# Fitting a helical minibinder to a Dyella host attachment protein

An isoleucine sits on a strand in the middle of this site, with a valine and a proline nearby and charged side chains around them. It belongs to the target, a host attachment protein from Dyella, of which the sequence below may be one domain.

Target: MNKTVWIVVANRGVARLFQARQPTGPLEELDAFIHPEARLHEQDLVSDRPGRGFDRSGPGSHAEEPDTTMVELETSNFALELSRFLLKGRTDGRFDGLMLIAAPAFLGSLRERLDGPTKGRIMLEVAKNLVHLDAASVRSYLPDRLYSAVAG

Starting binder, 80 residues: DENEEIILEYLRIFNAMYGKRDRRLREFFERYKENPMPPDEVERELKEIMKRFGRKGRRFKKSFEKLLRLIKRREERERQ

The predicted pose of the binder on its target:
């Protein structure tokens, strides 16, 4: 019997979702998530939100890169969003198995936010940032046979 | 230009997702690489391309539009 496998390919700013409904063959790309906040400086994000106390900004308030805390917060927010999406996919019965291909730090962040039953569906983890590859190239990083479909 | 590099990064991902199936997307990606365009023009082209996909990629489209809005606001402030 064939399983439905979801394959997530992600980093802290992008997550792409693929599906395989057979143990061999090509991946079907379903959708993607972009977290634009991960690429924007703290200054740009704060400037778009009224009510911040900017009158007290001194010299150097124009940080050229987001500080580590803001980047970690946005990464955590994105990992949480993705984890909630995966939880819903599991409870809705949309996949039987899950494969995670993600940049090393993001893979850790995502795992921390997955619940036990969803972690139990993980068949493979690959600690690589592959968000830029086409589906065929992503497929080449996975085993030739994704699972054993023993014919009856 | 940082804004142009960010837009190009996400267009490259869009092309990786759907470029094999949509010539207009492939050609738009190549045009942007050669001669980057303002965010308004990118947004208009994204909307035309995504019409052919129905509901496919709706999360990607929504978040890309958010990115373009934020970039437009940044550019407006820099001109002021």

Every structure and binding outcome here comes from computation, and none has been measured.

The binder meets the target with helices 1 and 4. Each candidate makes changes to the current lead, the best binder so far, and is compared with it.

## The strand face and its rim

What does I13M/S63V do to the starting design? Binder I13, on helix 1, rests on target V14, while S63, on helix 4, lies against target I34 and hydrogen-bonds to its backbone.

Result: Predicted affinity falls sharply, and no reliable bound arrangement emerges. Valine is branched and lacks serine's hydroxyl, so it may fit poorly this close to the strand, though the longer methionine could also contribute.

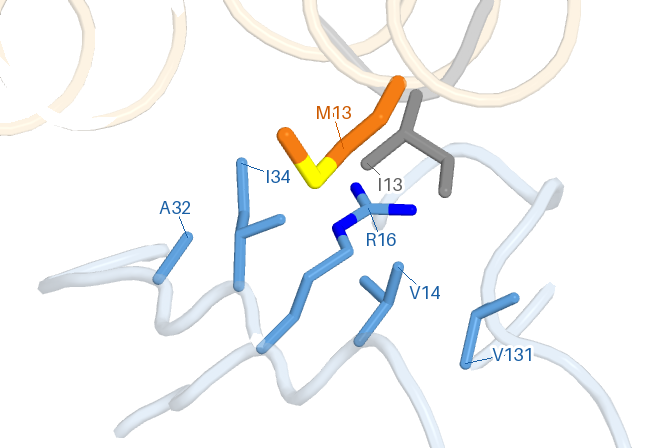
I13M near target V14, R16 and I34, with the old side chain gray, the new one orange and target residues blue. Only one of the repeated predictions is pictured each time, with dashes for its possible hydrogen bonds; the description keeps to bonds found in a majority of the models.

How does M17K/R74K fare? Binder M17 lies across target R16, E29 and A32, and binder R74 forms a salt bridge with target D44.

Result: This candidate is predicted to bind far worse, and its position on the target is uncertain. R74K keeps its charge, so the likelier problem is M17K, which brings a positive charge toward target R16. Neither change is tested alone.

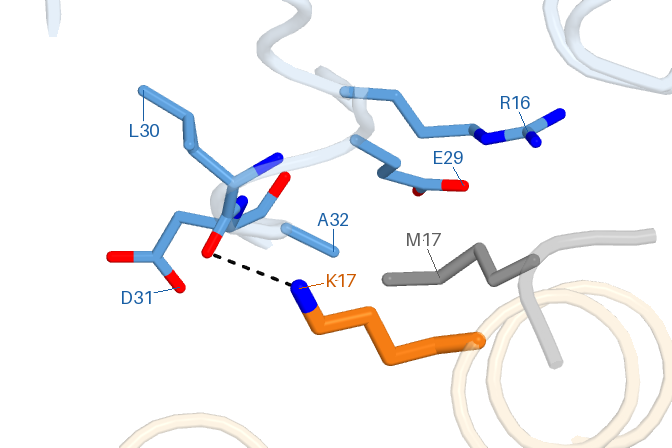
M17K beside target R16, E29 and A32.

What about A16Y/Y18K? Binder A16 only grazes target R16, E29 and the loop from H132 to D134, while binder Y18 brushes target L30 and D31.

Result: Predicted binding is much weaker, with no dependable model of the complex. The light original contacts do not explain so large a loss.

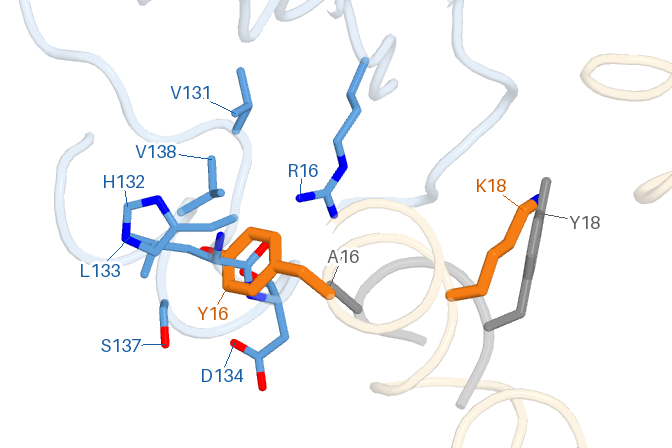
A16Y/Y18K laid onto the earlier design's pose, with target R16, H132 and D134.

## Helix 4 beside target P36 and E37

What happens with K66Q/L67I? Both binder residues touch target P36, and K66 also forms a salt bridge with target E37.

Result: Predicted affinity falls. Binder I67 keeps target P36 and reaches L40, but Q66 has no lasting contact. Losing the charge pair is the probable cost, since neutral glutamine cannot replace it.

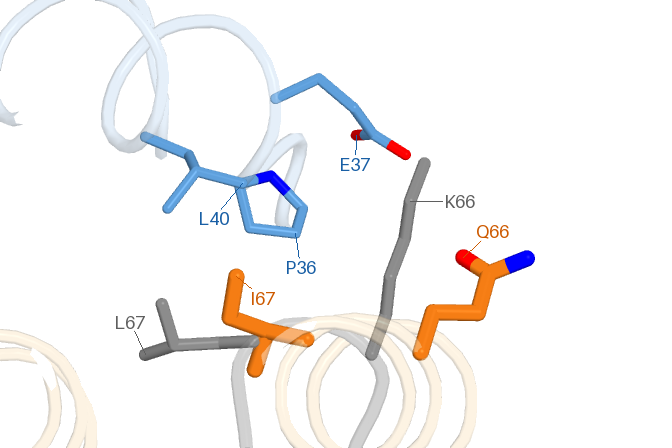
K66Q/L67I facing target P36, E37 and L40.

And I6Q/S63V? Binder I6 just reaches target R39, and S63 is the serine bonded to the backbone of target I34.

Result: Predicted binding weakens greatly, and the binder cannot be placed with confidence. Valine at 63 has now fared poorly with different partners, which suggests that it suits this close approach badly.

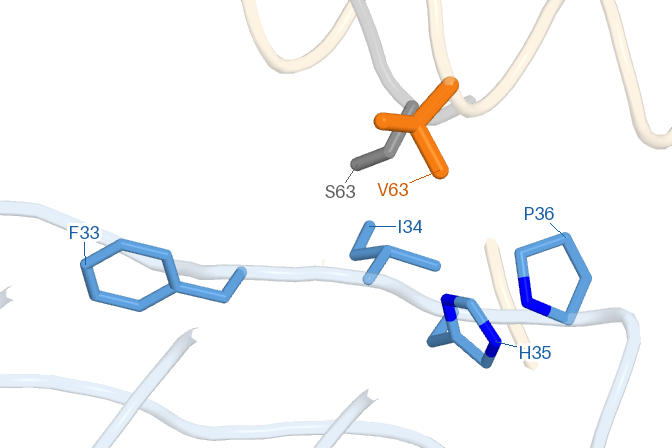
S63V beside target F33, I34, H35 and P36.

What follows from S63G/K66L? These changes replace the binder serine at target I34 and the lysine at target P36 and E37.

Result: The candidate is predicted to bind far worse and finds no convincing pose. It gives up both a hydroxyl and a positive charge, and their effects cannot be separated here.

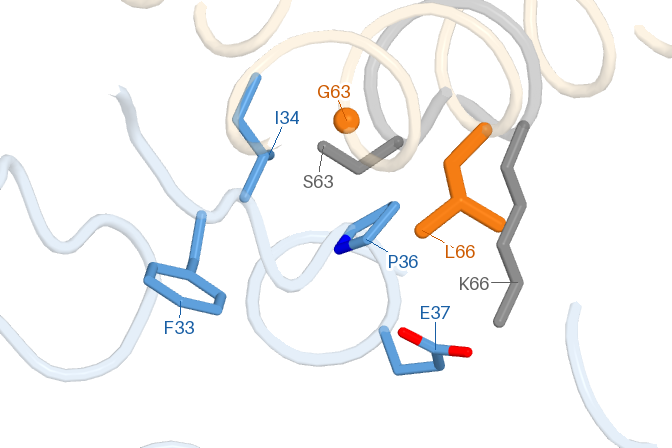
S63G/K66L laid onto the earlier design's pose, near target I34, P36 and E37.

How does E2P/K66A compare? Binder E2 skims target H41, while binder K66 touches target P36 and pairs with E37.

Result: Predicted affinity falls steeply. Binder P2 meets target Q43, but A66 makes no consistent contact, and binder F60 slips off target I34. Every candidate lacking K66 has lost ground, which points to its salt bridge, although each carries another change. The starting design remains the current lead.

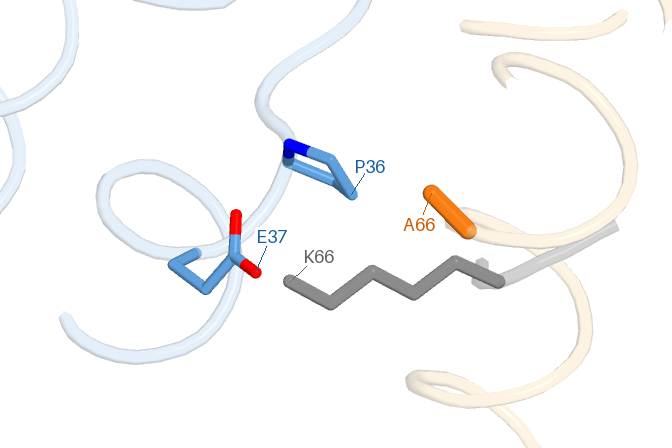
K66A opposite target P36 and E37.

## The flanks of the site

What does G57F/L70E bring? Binder G57 has only faint contact with target L30 and D31, and binder L70 rests on target L40.

Result: Predicted affinity rises, and this candidate becomes the current lead. Binder F57 covers target E29, L30 and D31, while E70 still touches target L40. Elsewhere, binder E2 reaches target Q43 and binder F64 reaches target I34. Binder Y10 leaves target R39 and hydrogen-bonds to the backbone of target G13. The gain may reflect a resettling of both helices, and neither change can claim it alone.

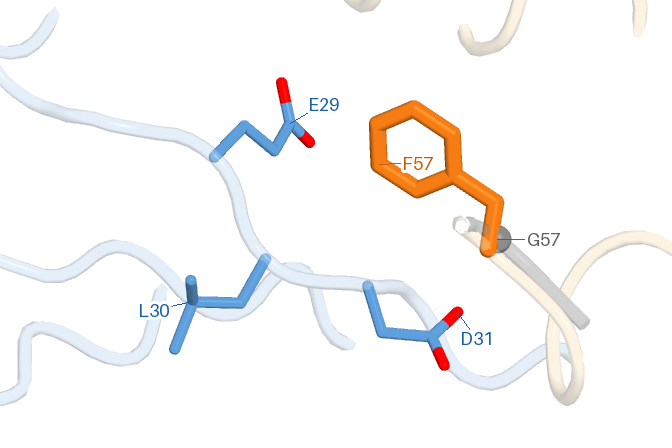
G57F alongside target E29, L30 and D31.

What is the effect of E2A/S63G? Binder E2 now touches target Q43, and S63 still bonds to the backbone of target I34.

Result: Predicted binding is stronger, so both changes carry forward. Binder A2 keeps target Q43, while G63 loses the hydrogen bond and only brushes target I34 and P36. Binder Y10 gains packing against target G13, and binder K66 against target P36. Glycine may let the helices settle closer. The serine's bond is dispensable here, so the earlier loss with S63G/K66L plausibly owes more to K66L, though the backgrounds differ.

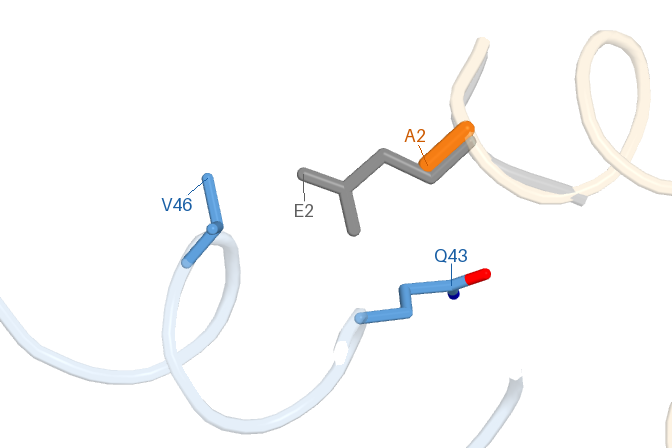
E2A near target Q43 and V46.

Where does F29Y/F57V take the design? Binder F29, on helix 2, has no regular contact with the target, whereas F57 spans target E29 to D31.

Result: The candidate is predicted to bind better and takes over as the current lead. Binder Y29 stays off the target, and V57 scarcely reaches target D31. On helix 1, however, R12 gains target H132 and I13 gains target R16. A large ring at 57 thus seems unnecessary. Either change might act indirectly, by adjusting how the binder's helices sit together.

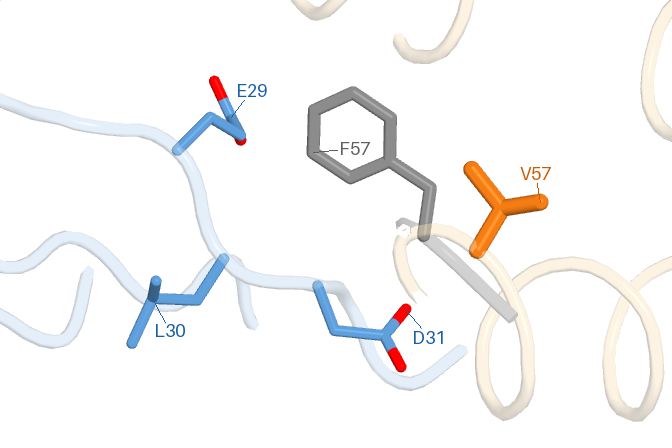
F57V next to target E29, L30 and D31.

What comes of K56A/E70L? Binder K56 lightly touches target L30 and D31, and binder E70 lies on target L40.

Result: Predicted affinity is about the same, and the current lead stands. Binder L70 touches target P36 and E37 as well as L40, and binder Y10 regains target R39. The added contacts bring no clear benefit, suggesting that position 70 need not be hydrophobic.

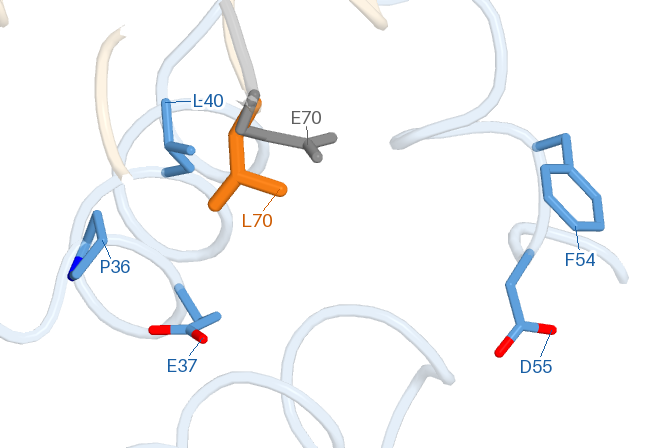
E70L with target P36, E37 and L40.

## Along helices 1 and 4

How does I6D/F60L perform? Binder I6 now lies against target R39 and Q43. Binder F60 covers target A32 and I34, and its backbone hydrogen-bonds with target D31 and A32.

Result: Predicted binding is weaker. Binder D6 forms a salt bridge with target R39, but binder E9 loses its own, so one pair merely replaces another. Binder L60 keeps only target I34, and the backbone bond from binder R59 to target D31 also disappears, though binder Y10 gains target P36. The phenylalanine ring may be what seats this stretch of backbone against the strand.

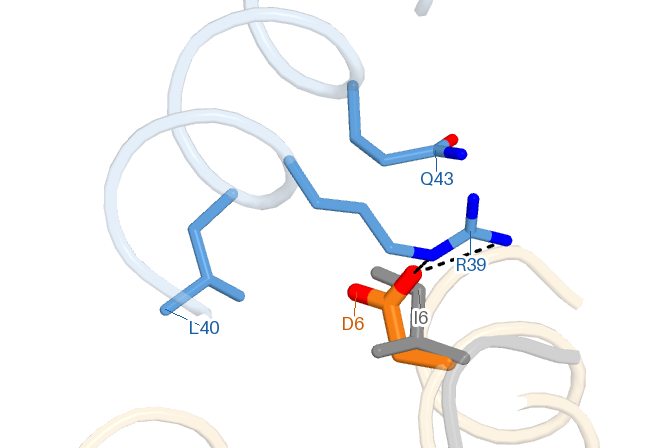
I6D near target R39, L40 and Q43.

What about E9F/A16E? Binder E9 pairs with target R39, while binder A16 sits at the fringe of target R16 and the H132 to D134 loop.

Result: Predicted affinity falls a long way. Binder F9 trades the salt bridge for contact with target V14, V131 and H132, and E16 presses a negative charge against target D134. Binder R12 gains a bond to the backbone of target H132, but binder I13 loses target V14 and V131, and binder M17 loses target R16. Charge repulsion and disturbed packing along helix 1 probably both contribute.

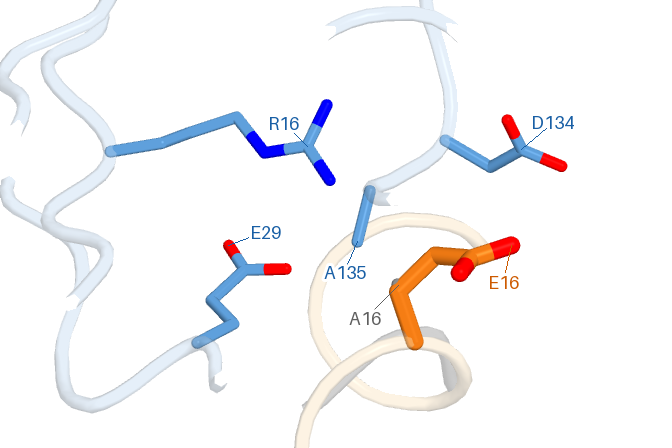
A16E near target R16 and D134, with the old binder laid onto the new pose.

What does E70N/E78K do? Binder E70 touches target L40, and binder E78 has no persistent partner on the target.

Result: Predicted binding is essentially unchanged, so neither change is kept. Binder N70 still meets target L40, and K78 stays clear. Glutamate, leucine and asparagine all appear acceptable at 70.

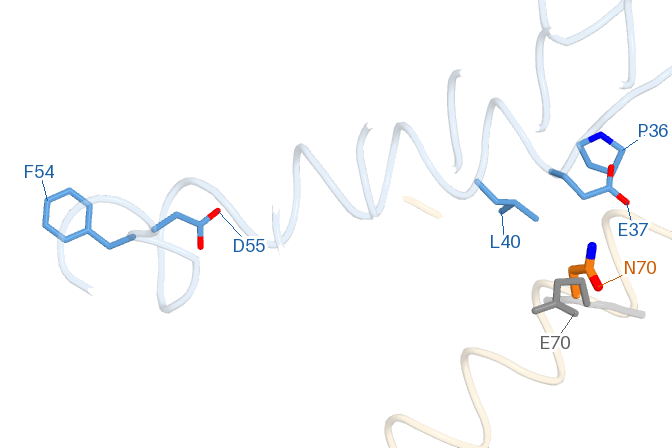
E70N beside target P36, E37 and L40.

How does I6Y/G63I turn out? Binder I6 contacts target R39 and Q43, while G63 hardly touches target I34 and P36.

Result: The candidate is predicted to bind much worse, with no trustworthy pose. Isoleucine, branched like valine, may wedge helix 4 away from the strand, and tyrosine could add crowding at 6.

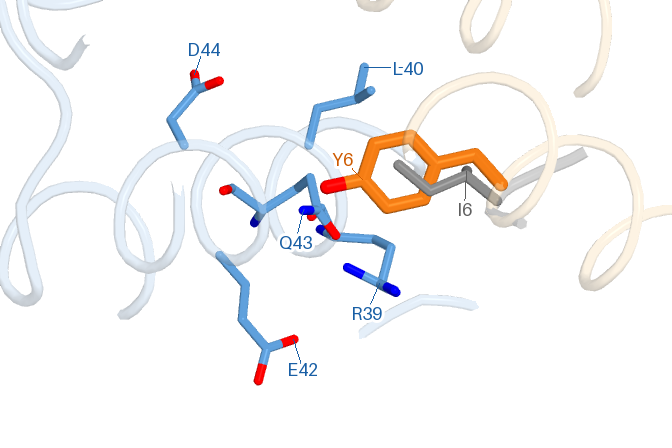
I6Y laid onto the earlier design's pose, near target R39, L40 and Q43.

And M17R/G63I? Binder M17 spans target R16, E29 and A32, and G63 is the binder glycine facing target I34 and P36.

Result: Predicted affinity falls heavily, leaving the bound arrangement unresolved. Both changes echo earlier losses, with a positive charge near target R16 and a branched side chain at 63, so either could be responsible.

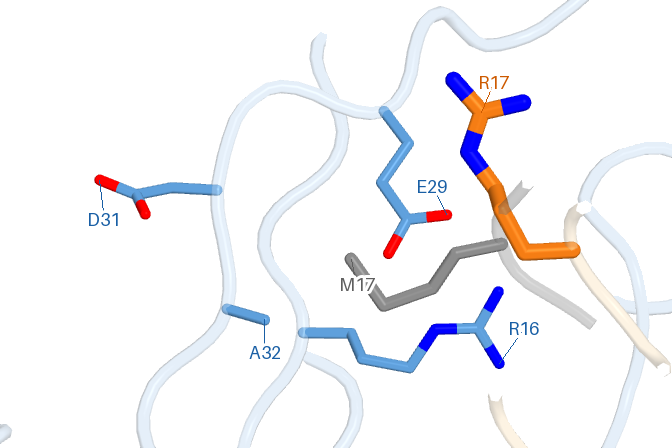
M17R among target R16, E29, D31 and A32.

What happens with R12P/Y18R? Binder R12 leans on target H132, and binder Y18 now rests on target E29.

Result: Predicted binding is far weaker, and no credible complex appears. Proline lacks the backbone hydrogen that a helix relies on and may distort helix 1. Tyrosine at 18 may matter too, since both candidates that swap it for a positive residue fare badly.

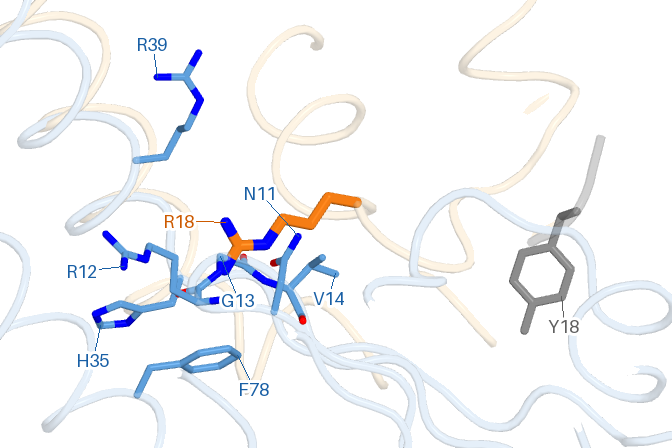
Y18R laid onto the earlier design's pose, with target G13, V14, H35 and R39.

## The interface as a whole

The best design is the one reached with F29Y/F57V. It carries E2A/F29Y/G57V/S63G/L70E relative to the start and is predicted to bind far better, with a confidently modelled interface.

Final binder: DANEEIILEYLRIFNAMYGKRDRRLREFYERYKENPMPPDEVERELKEIMKRFGRKVRRFKKGFEKLLREIKRREERERQ

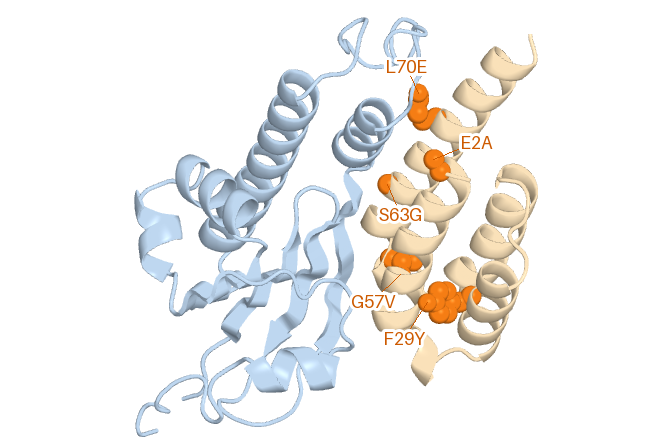
The final complex, with the target pale blue, the binder pale orange and side chains that differ from the start as orange spheres.

Because the changes come in pairs, lessons about single positions are inferences. The predictions favor a hydrophobic centre, with aromatic binder Y10, F60 and F64 around target I34, binder I13 on target V14, and binder L67 on target P36 and L40. Uncharged binder I6, M17 and Y18 extend the packing, while the backbone at binder R59 and F60 bonds to the target strand at D31 and A32. Complementary charges surround this centre: binder E9 with target R39, and binder K20, R59, K66 and R74 with target D134, D31, E37 and D44 respectively. Of these, K66 has the most support.

The predictions also favor a very small residue at binder position 63, while allowing variety at 57 and 70. They argue against branched side chains at 63, positive charges at 17 or 18, an acid facing target D134, proline within helix 1, and giving up binder E9, F60 or K66.